# Mutating an antibody Fv against acetolactate synthase

The target is acetolactate synthase from Desulfobulbus, an enzyme of branched-chain amino acid synthesis. The sequence used here may cover just one domain.

Target: MNTAILRLTVNNHPGVMLQICGLFARRAFNLEGIFCNAIDQGATSCIWLTVDETDKLEQVIKQLAKLEDVLAIEERDDARARIQEMEALMARIA

Starting Fv: VH: QITLKESGPTLVKPTQTLTLTCTFSGFPFKDYLVADSWIRQPPGKALEWLASIDSFGDTTNNPSLKSRLTVTKDTSKNQVVLTMTNMDPVDTATYYCARSPYKEENRGAFVIWGQGTLVTVSS VL: DIQMTQSPSSLSTSVGDRVTITCRASQDISNYLAWYQQKPGKAPKLLIYAASNLQSGVASRFSGSGSGTDFTFTISSLQPEDVATYFCQQGYSDGLTFGQGTKLEIK

Predicted complex (target, then binder):
């Protein structure tokens, strides 16, 4: 199963994470992983998403781009090894 | 760090069609919230925005020129192409491509520019 | 079309002086205003976006202020390398437009 690694930069506002997750859920898109942390002294958040790479992913990304609080969306294959290490750690402590 | 470079003819005759290519290099990842634009500057005059294309292929053209302009994008070649029909001497200008963060660019600023290419339209 | 009017059209001043350039929009553009520096034969360089935000890598002597229709660009202490033409640009409408420019020279 192929996955894509996305990095989002968002305004740190209430409900932004719900909007993001809701877009994936409404399209029956599985989020394999989510990592979120505040940046810029709490003004914005960095969100890493691991998602299934399907022919419908671009449609979801287009919907994410319409959200006012989503400031950047990047595909980051270079982060894959670090994301996989974090996923493995979470599996061990679960 | 991303660089942009314009290429194409430097001299065209009136009524001919101009085709310019903007080639992108130096980016290790795919950014979905960018827009790429063509902007021109006649010698000694103000800059004029021509057209933009986003990561999804949606375009916006300057209304005063829109019937003359076509912008296309080939992501496999990292290229954005401007086609401008029915060239006239008043279209003589330096043509730039530029990139802006689409979403942050609801303020409309152009962050990264190519070096520009002078296109002269004369008989 | 939203028209952008810069003032003055040219300015000559001394190294170390404070420089002020204004830009007026023909209608309210909120904070959708950018300032650029352009040297002869070169592409414009973005200095200020969203009226007041300093672009990454730009010296702190550059600043911008204003919203609505009246905007100000300031160089707090002019340096020799700041000799250039400066442009404002609105990003509010689908038809993006630029000011005519202000040529800055050193006496």

The site combines a helix face (E58, I61, K62, A65), a strand running from L71 to E75, and nearby loop residues (L67, E68, V70, R76). Target residues have no prefix, while H: and L: mark the binder's heavy and light chains. Numbering is sequential along each chain.

In the starting design, CDR-H1 lies along the strand, CDR-H2 meets the helix, and CDR-H3 reaches the loop between them. All structures and binding effects are predicted by computer, not measured. Each mutant is made from, and compared with, the current lead, the best design so far.

## H:P28K

H:P28, in CDR-H1, has no lasting contact with the target. With H:P28K, the binder is predicted to bind more avidly, and this mutant becomes the current lead. The lysine makes no steady contact either, so contacts do not explain the gain. Removing proline's backbone constraint may help the neighbouring residues settle against the strand.

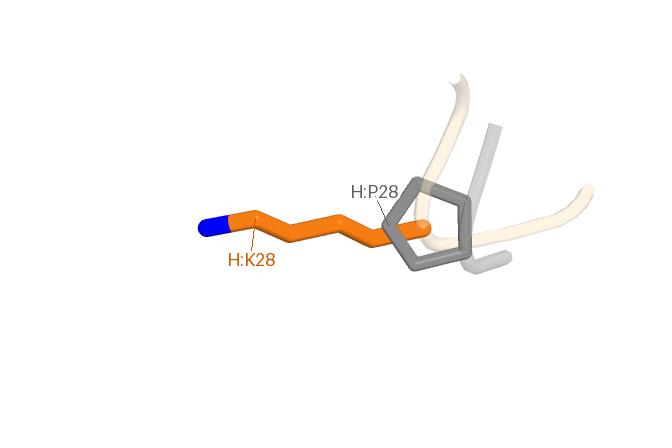
H:P28K is shown with the old side chain gray and the new one orange; target residues, blue in close-ups, are too distant to appear. Only one of the repeated predictions is pictured each time, with dashes for its possible hydrogen bonds; the discussion ignores those that don't recur across predictions.

## H:Y32R/H:F56H

H:Y32 in CDR-H1 rests against I61 and I73, pairs its backbone with that of I73, and hydrogen-bonds to E75. H:F56 in CDR-H2 covers E58, I61, K62 and A65. The double change badly hurts predicted binding, and no reliable bound arrangement emerges. More polar side chains probably suit these hydrophobic contacts poorly, though the two effects cannot be separated.

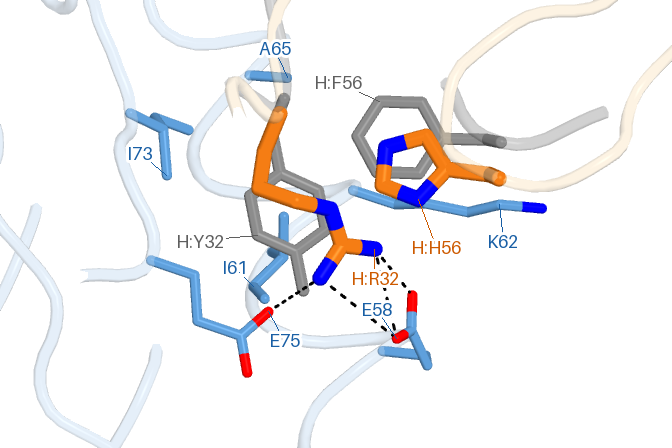
H:Y32R/H:F56H is shown with target E58, I61, K62, A65, I73 and E75.

## H:E104G/L:G91S

Neither H:E104 in CDR-H3 nor L:G91 in CDR-L3 touches the target consistently. Owing to this pair of mutations, the modelled complex strengthens, and both join the current lead. H:G104 only grazes L71, and L:S91 has no steady target contact. A better-seated CDR-H3 is one possible explanation, but neither mutation can be credited alone.

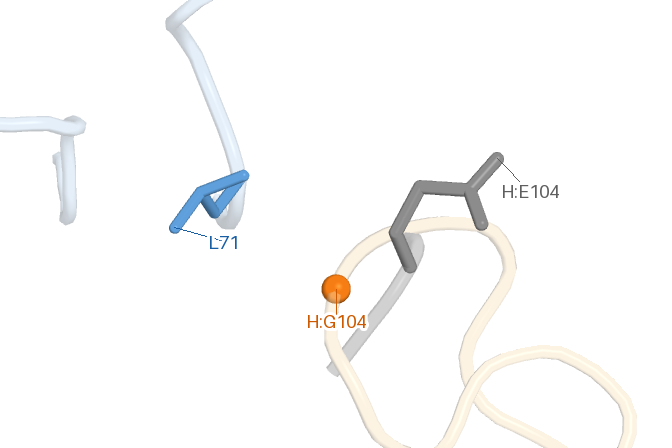
H:E104G is shown beside target L71, with the old binder overlaid on the new pose.

## H:F29H/H:K103R

H:F29 in CDR-H1 lies against E74 and R76. H:K103 in CDR-H3 leans on L71 and hydrogen-bonds to the backbone of A65, L67 and V70. This mutant shows a loss of predicted affinity and is set aside. Histidine and arginine keep the same partners, so the contacts reveal neither the cause nor which mutation is responsible.

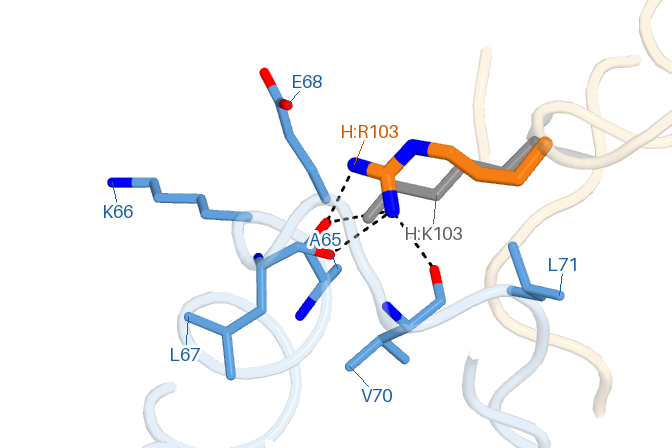
H:K103R is shown with target A65, K66, L67, E68, V70 and L71.

## H:F56W

H:F56 spans the helix face at E58, I61, K62 and A65. Predicted binding after H:F56W is about the same, and the current lead keeps phenylalanine. Tryptophan retains I61, K62 and A65 but gives up E58, which now forms a salt bridge with H:K30 and touches H:Y32. The helix seems to accept a larger aromatic ring, with gains and losses roughly cancelling.

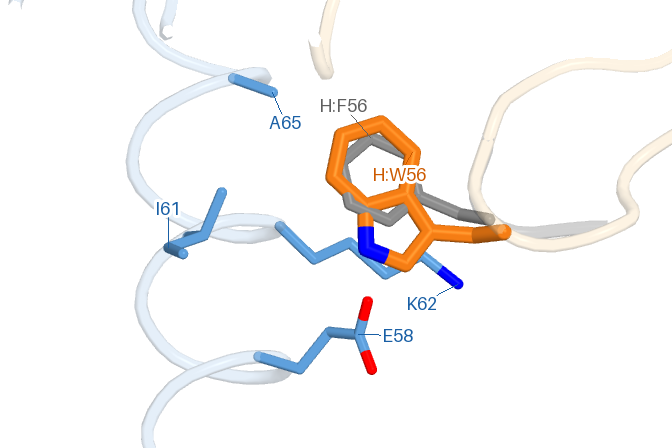
H:F56W is shown against target E58, I61, K62 and A65.

## H:D31A

H:D31 in CDR-H1 places its negative charge close to that of E74. With H:D31A, the binder is expected to bind less avidly, so aspartate stays. Alanine just brushes I73 and E74. Relieving charge repulsion would ordinarily help, so the contacts do not account for this result. Aspartate may instead support the shape of the loop.

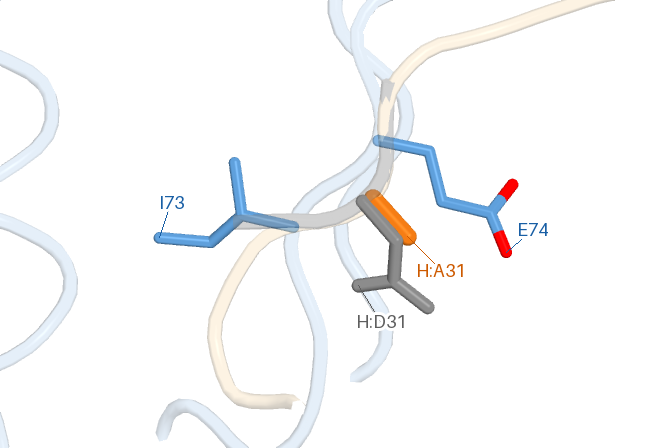
H:D31A is shown near target I73 and E74.

## H:L33K

H:L33 in CDR-H1 nestles among A65, V70, L71, A72 and I73. The H:L33K change severely hurts computed binding and is not kept. The binder can no longer be placed on the target with confidence. The likely reason is the cost of burying a charged amino group among nonpolar side chains.

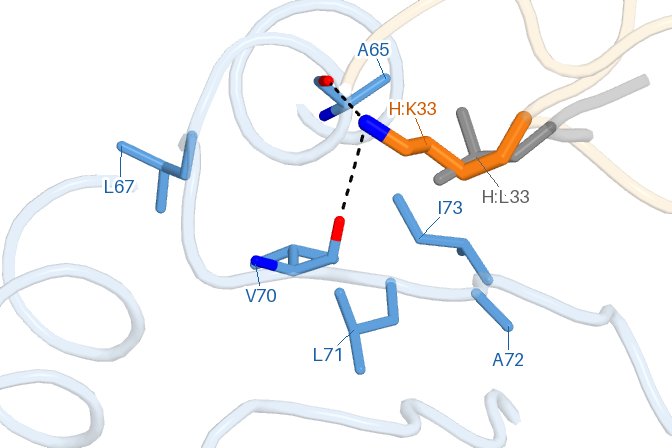
H:L33K is shown with target A65, L67, V70, L71, A72 and I73.

## H:K103V

H:K103 donates hydrogen bonds to the backbone of A65, L67 and V70 while resting on L71. Owing to H:K103V, the modelled complex weakens greatly, and lysine stays. Valine still meets L71, but the hydrogen bonds are gone. This suggests that the position depends on a long side chain delivering a donor to the backbone carbonyls at the helix end.

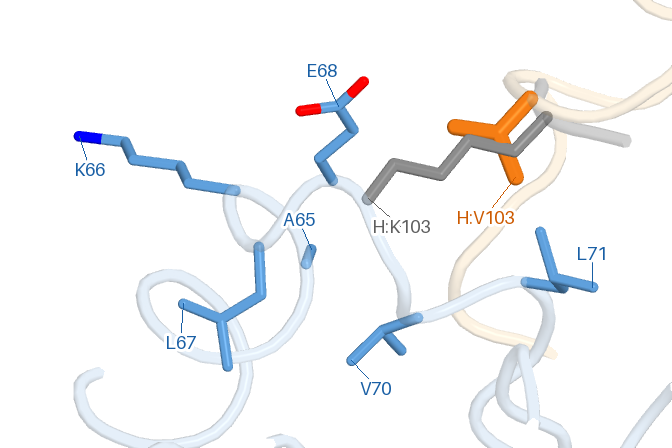
H:K103V is shown with target A65, K66, L67, E68, V70 and L71.

## H:F29N/H:Y32I

H:F29 covers E74 and R76, while H:Y32 engages I61, I73 and E75. This mutant shows a large loss of predicted affinity and is dropped. It yields no trustworthy model of the complex. Losing both aromatic rings probably strips much of the packing surface from CDR-H1, although the share of each mutation is unknown.

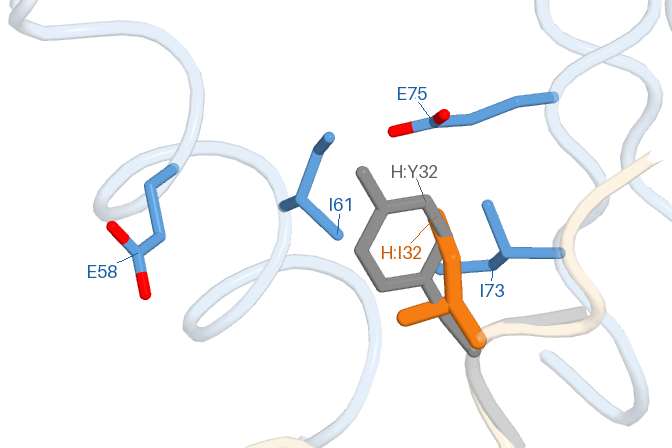
H:Y32I is shown with target E58, I61, I73 and E75.

## H:D31Q/H:G104Y

H:D31 sits near the like-charged E74, and H:G104 only skims L71. Predicted binding after H:D31Q/H:G104Y is weaker, so the current lead stands. Glutamine lightly touches I73 and E74, while tyrosine settles against T9, L71 and A72. Added contact thus need not improve a design. Losing the aspartate or the glycine's flexibility could outweigh it.

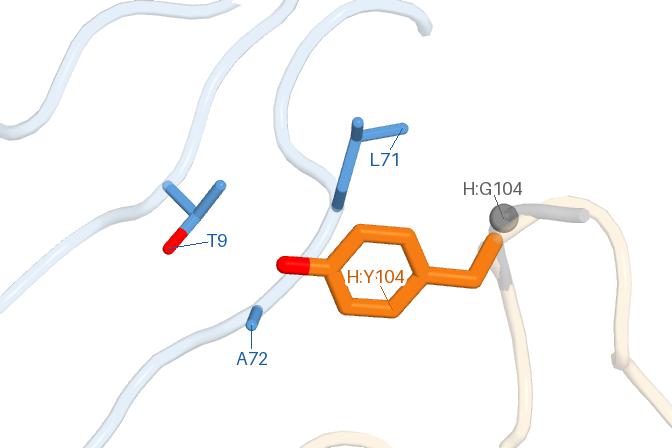
H:G104Y is shown beside target T9, L71 and A72.

## H:L33W

H:L33 occupies the nonpolar patch formed by A65 and V70 through I73. With H:L33W, the binder is predicted to bind far less avidly, and leucine is retained. No dependable binding mode is found. Tryptophan is hydrophobic but much bulkier, so it probably cannot fit between helix and strand without displacing CDR-H1.

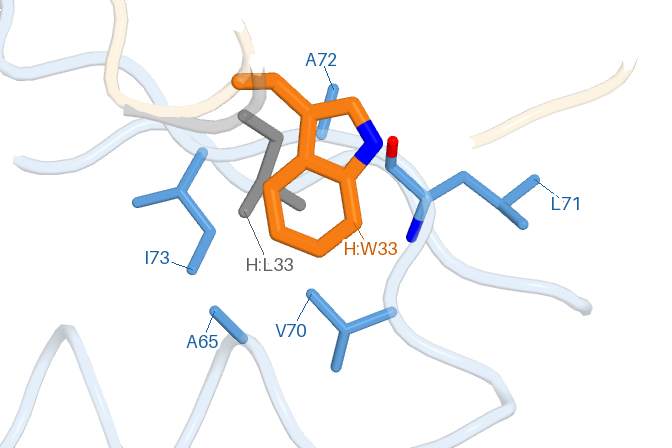
H:L33W is shown with target A65, V70, L71, A72 and I73.

## H:F29H/H:D31Q

H:F29 rests on E74 and R76, and H:D31 lies close to E74. The double change hurts predicted binding and is not carried forward. Histidine keeps the same neighbours, glutamine hydrogen-bonds to E74, and H:K30 and H:Y32 gain packing against E75. These contacts look favorable and leave the loss unexplained. Each mutation also occurs in an earlier mutant with weaker predicted binding, but neither is tested alone.

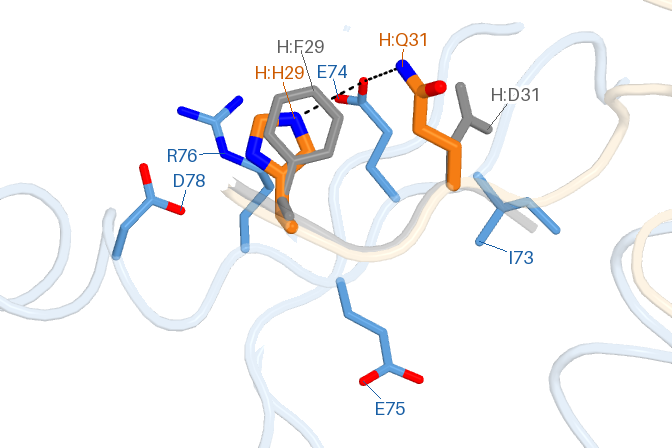
H:F29H/H:D31Q is shown with target I73, E74, E75, R76 and D78.

## H:Y32T

H:Y32 lies across I61 and I73, with hydrogen bonds to E75 and the I73 backbone. Owing to H:Y32T, the computed complex weakens sharply, and tyrosine stays. The binder's placement becomes uncertain. Threonine offers a hydroxyl and could in principle keep the backbone pairing, so the ring's surface and reach are probably what it lacks.

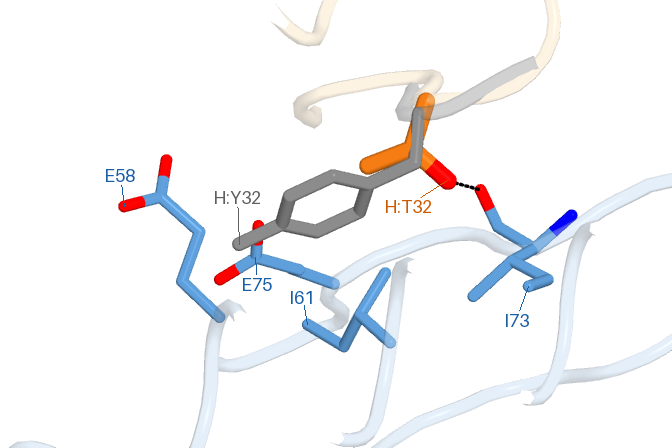
H:Y32T is shown with target E58, I61, I73 and E75.

## H:L33V/H:F56R

H:L33 contacts A65 and V70 through I73, while H:F56 covers the helix face. This mutant shows a steep loss of predicted affinity and is discarded. No convincing bound structure results. Valine may be too short to fill its patch, and arginine would bring positive charge near K62. Either or both could be responsible.

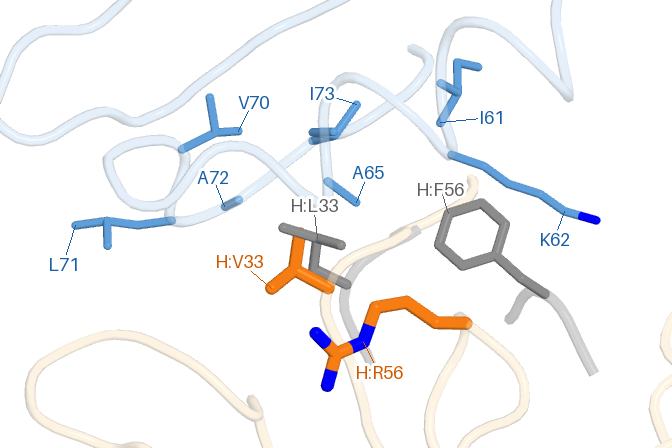
H:L33V/H:F56R is shown with target I61, K62, A65 and V70 through I73.

## H:F56I

The ring of H:F56 touches E58, I61, K62 and A65. Predicted binding after H:F56I is much weaker, and the current lead is unchanged. Isoleucine reaches only K62. Since tryptophan is tolerated here, the helix appears to need a broad aromatic surface that a smaller, branched hydrophobic residue cannot supply.

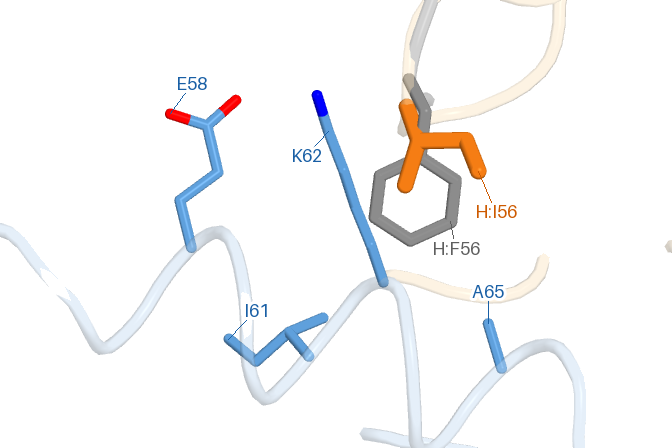
H:F56I is shown against target E58, I61, K62 and A65.

## H:Y102Q

H:Y102 in CDR-H3 makes no persistent contact with the target. With H:Y102Q, the binder is expected to bind more avidly, and this mutant becomes the current lead. Glutamine has no steady contact either, so the interface offers no direct explanation. It may influence how the loop presents the adjacent H:K103.

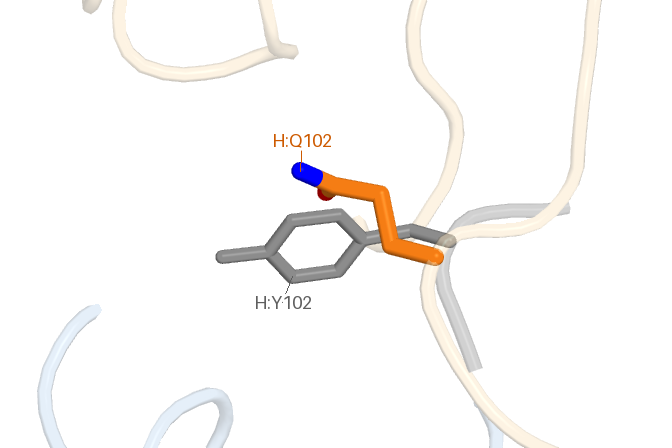
H:Y102Q is shown with no target residue near enough to be drawn.

## The resulting design

The best design overall carries H:P28K/H:Y102Q/H:E104G/L:G91S. Its predicted binding is far better than that of the starting Fv, and its interface is modelled with moderate confidence.

Final Fv: VH: QITLKESGPTLVKPTQTLTLTCTFSGFKFKDYLVADSWIRQPPGKALEWLASIDSFGDTTNNPSLKSRLTVTKDTSKNQVVLTMTNMDPVDTATYYCARSPQKGENRGAFVIWGQGTLVTVSS VL: DIQMTQSPSSLSTSVGDRVTITCRASQDISNYLAWYQQKPGKAPKLLIYAASNLQSGVASRFSGSGSGTDFTFTISSLQPEDVATYFCQQSYSDGLTFGQGTKLEIK

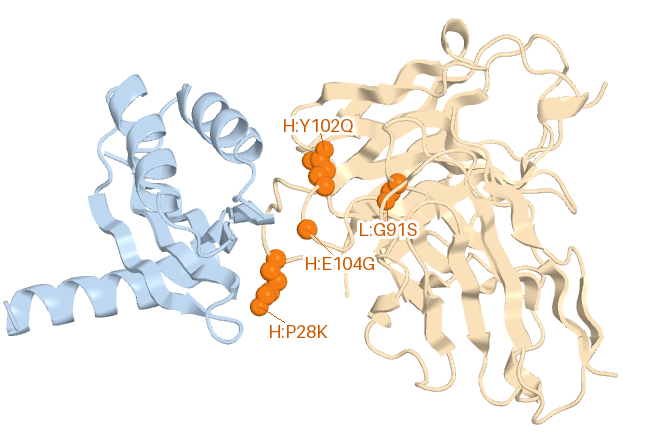
The whole final complex shows the target in pale blue, the binder in pale orange, and side chains that differ from the start as orange spheres.

## What this target wants from a binder

The predictions favor a heavy-chain interface built on H:Y32, H:L33, H:F56 and H:K103. They prefer tyrosine at H:32, lying over I61 and I73 and reaching E75, and leucine at H:33, in the nonpolar patch between helix and strand. H:56 does best with a broad aromatic ring, either phenylalanine or tryptophan. At H:103 they favor lysine, whose tip reaches the backbone of A65, L67 and V70.

Around this core, H:K30 pairs its backbone with E75 and H:D58 forms a salt bridge with K62, though neither is tested by mutation. The predictions also favor keeping H:D31 despite its like-charged neighbour and, less certainly, H:F29, which is only changed alongside other residues.

The changes to avoid, by these predictions, are charge or great bulk at H:33, smaller nonaromatic residues at H:32 or H:56, and a short nonpolar residue at H:103. The computed gains all come from positions with little or no direct contact, which favors preserving the core and varying the loop residues around it.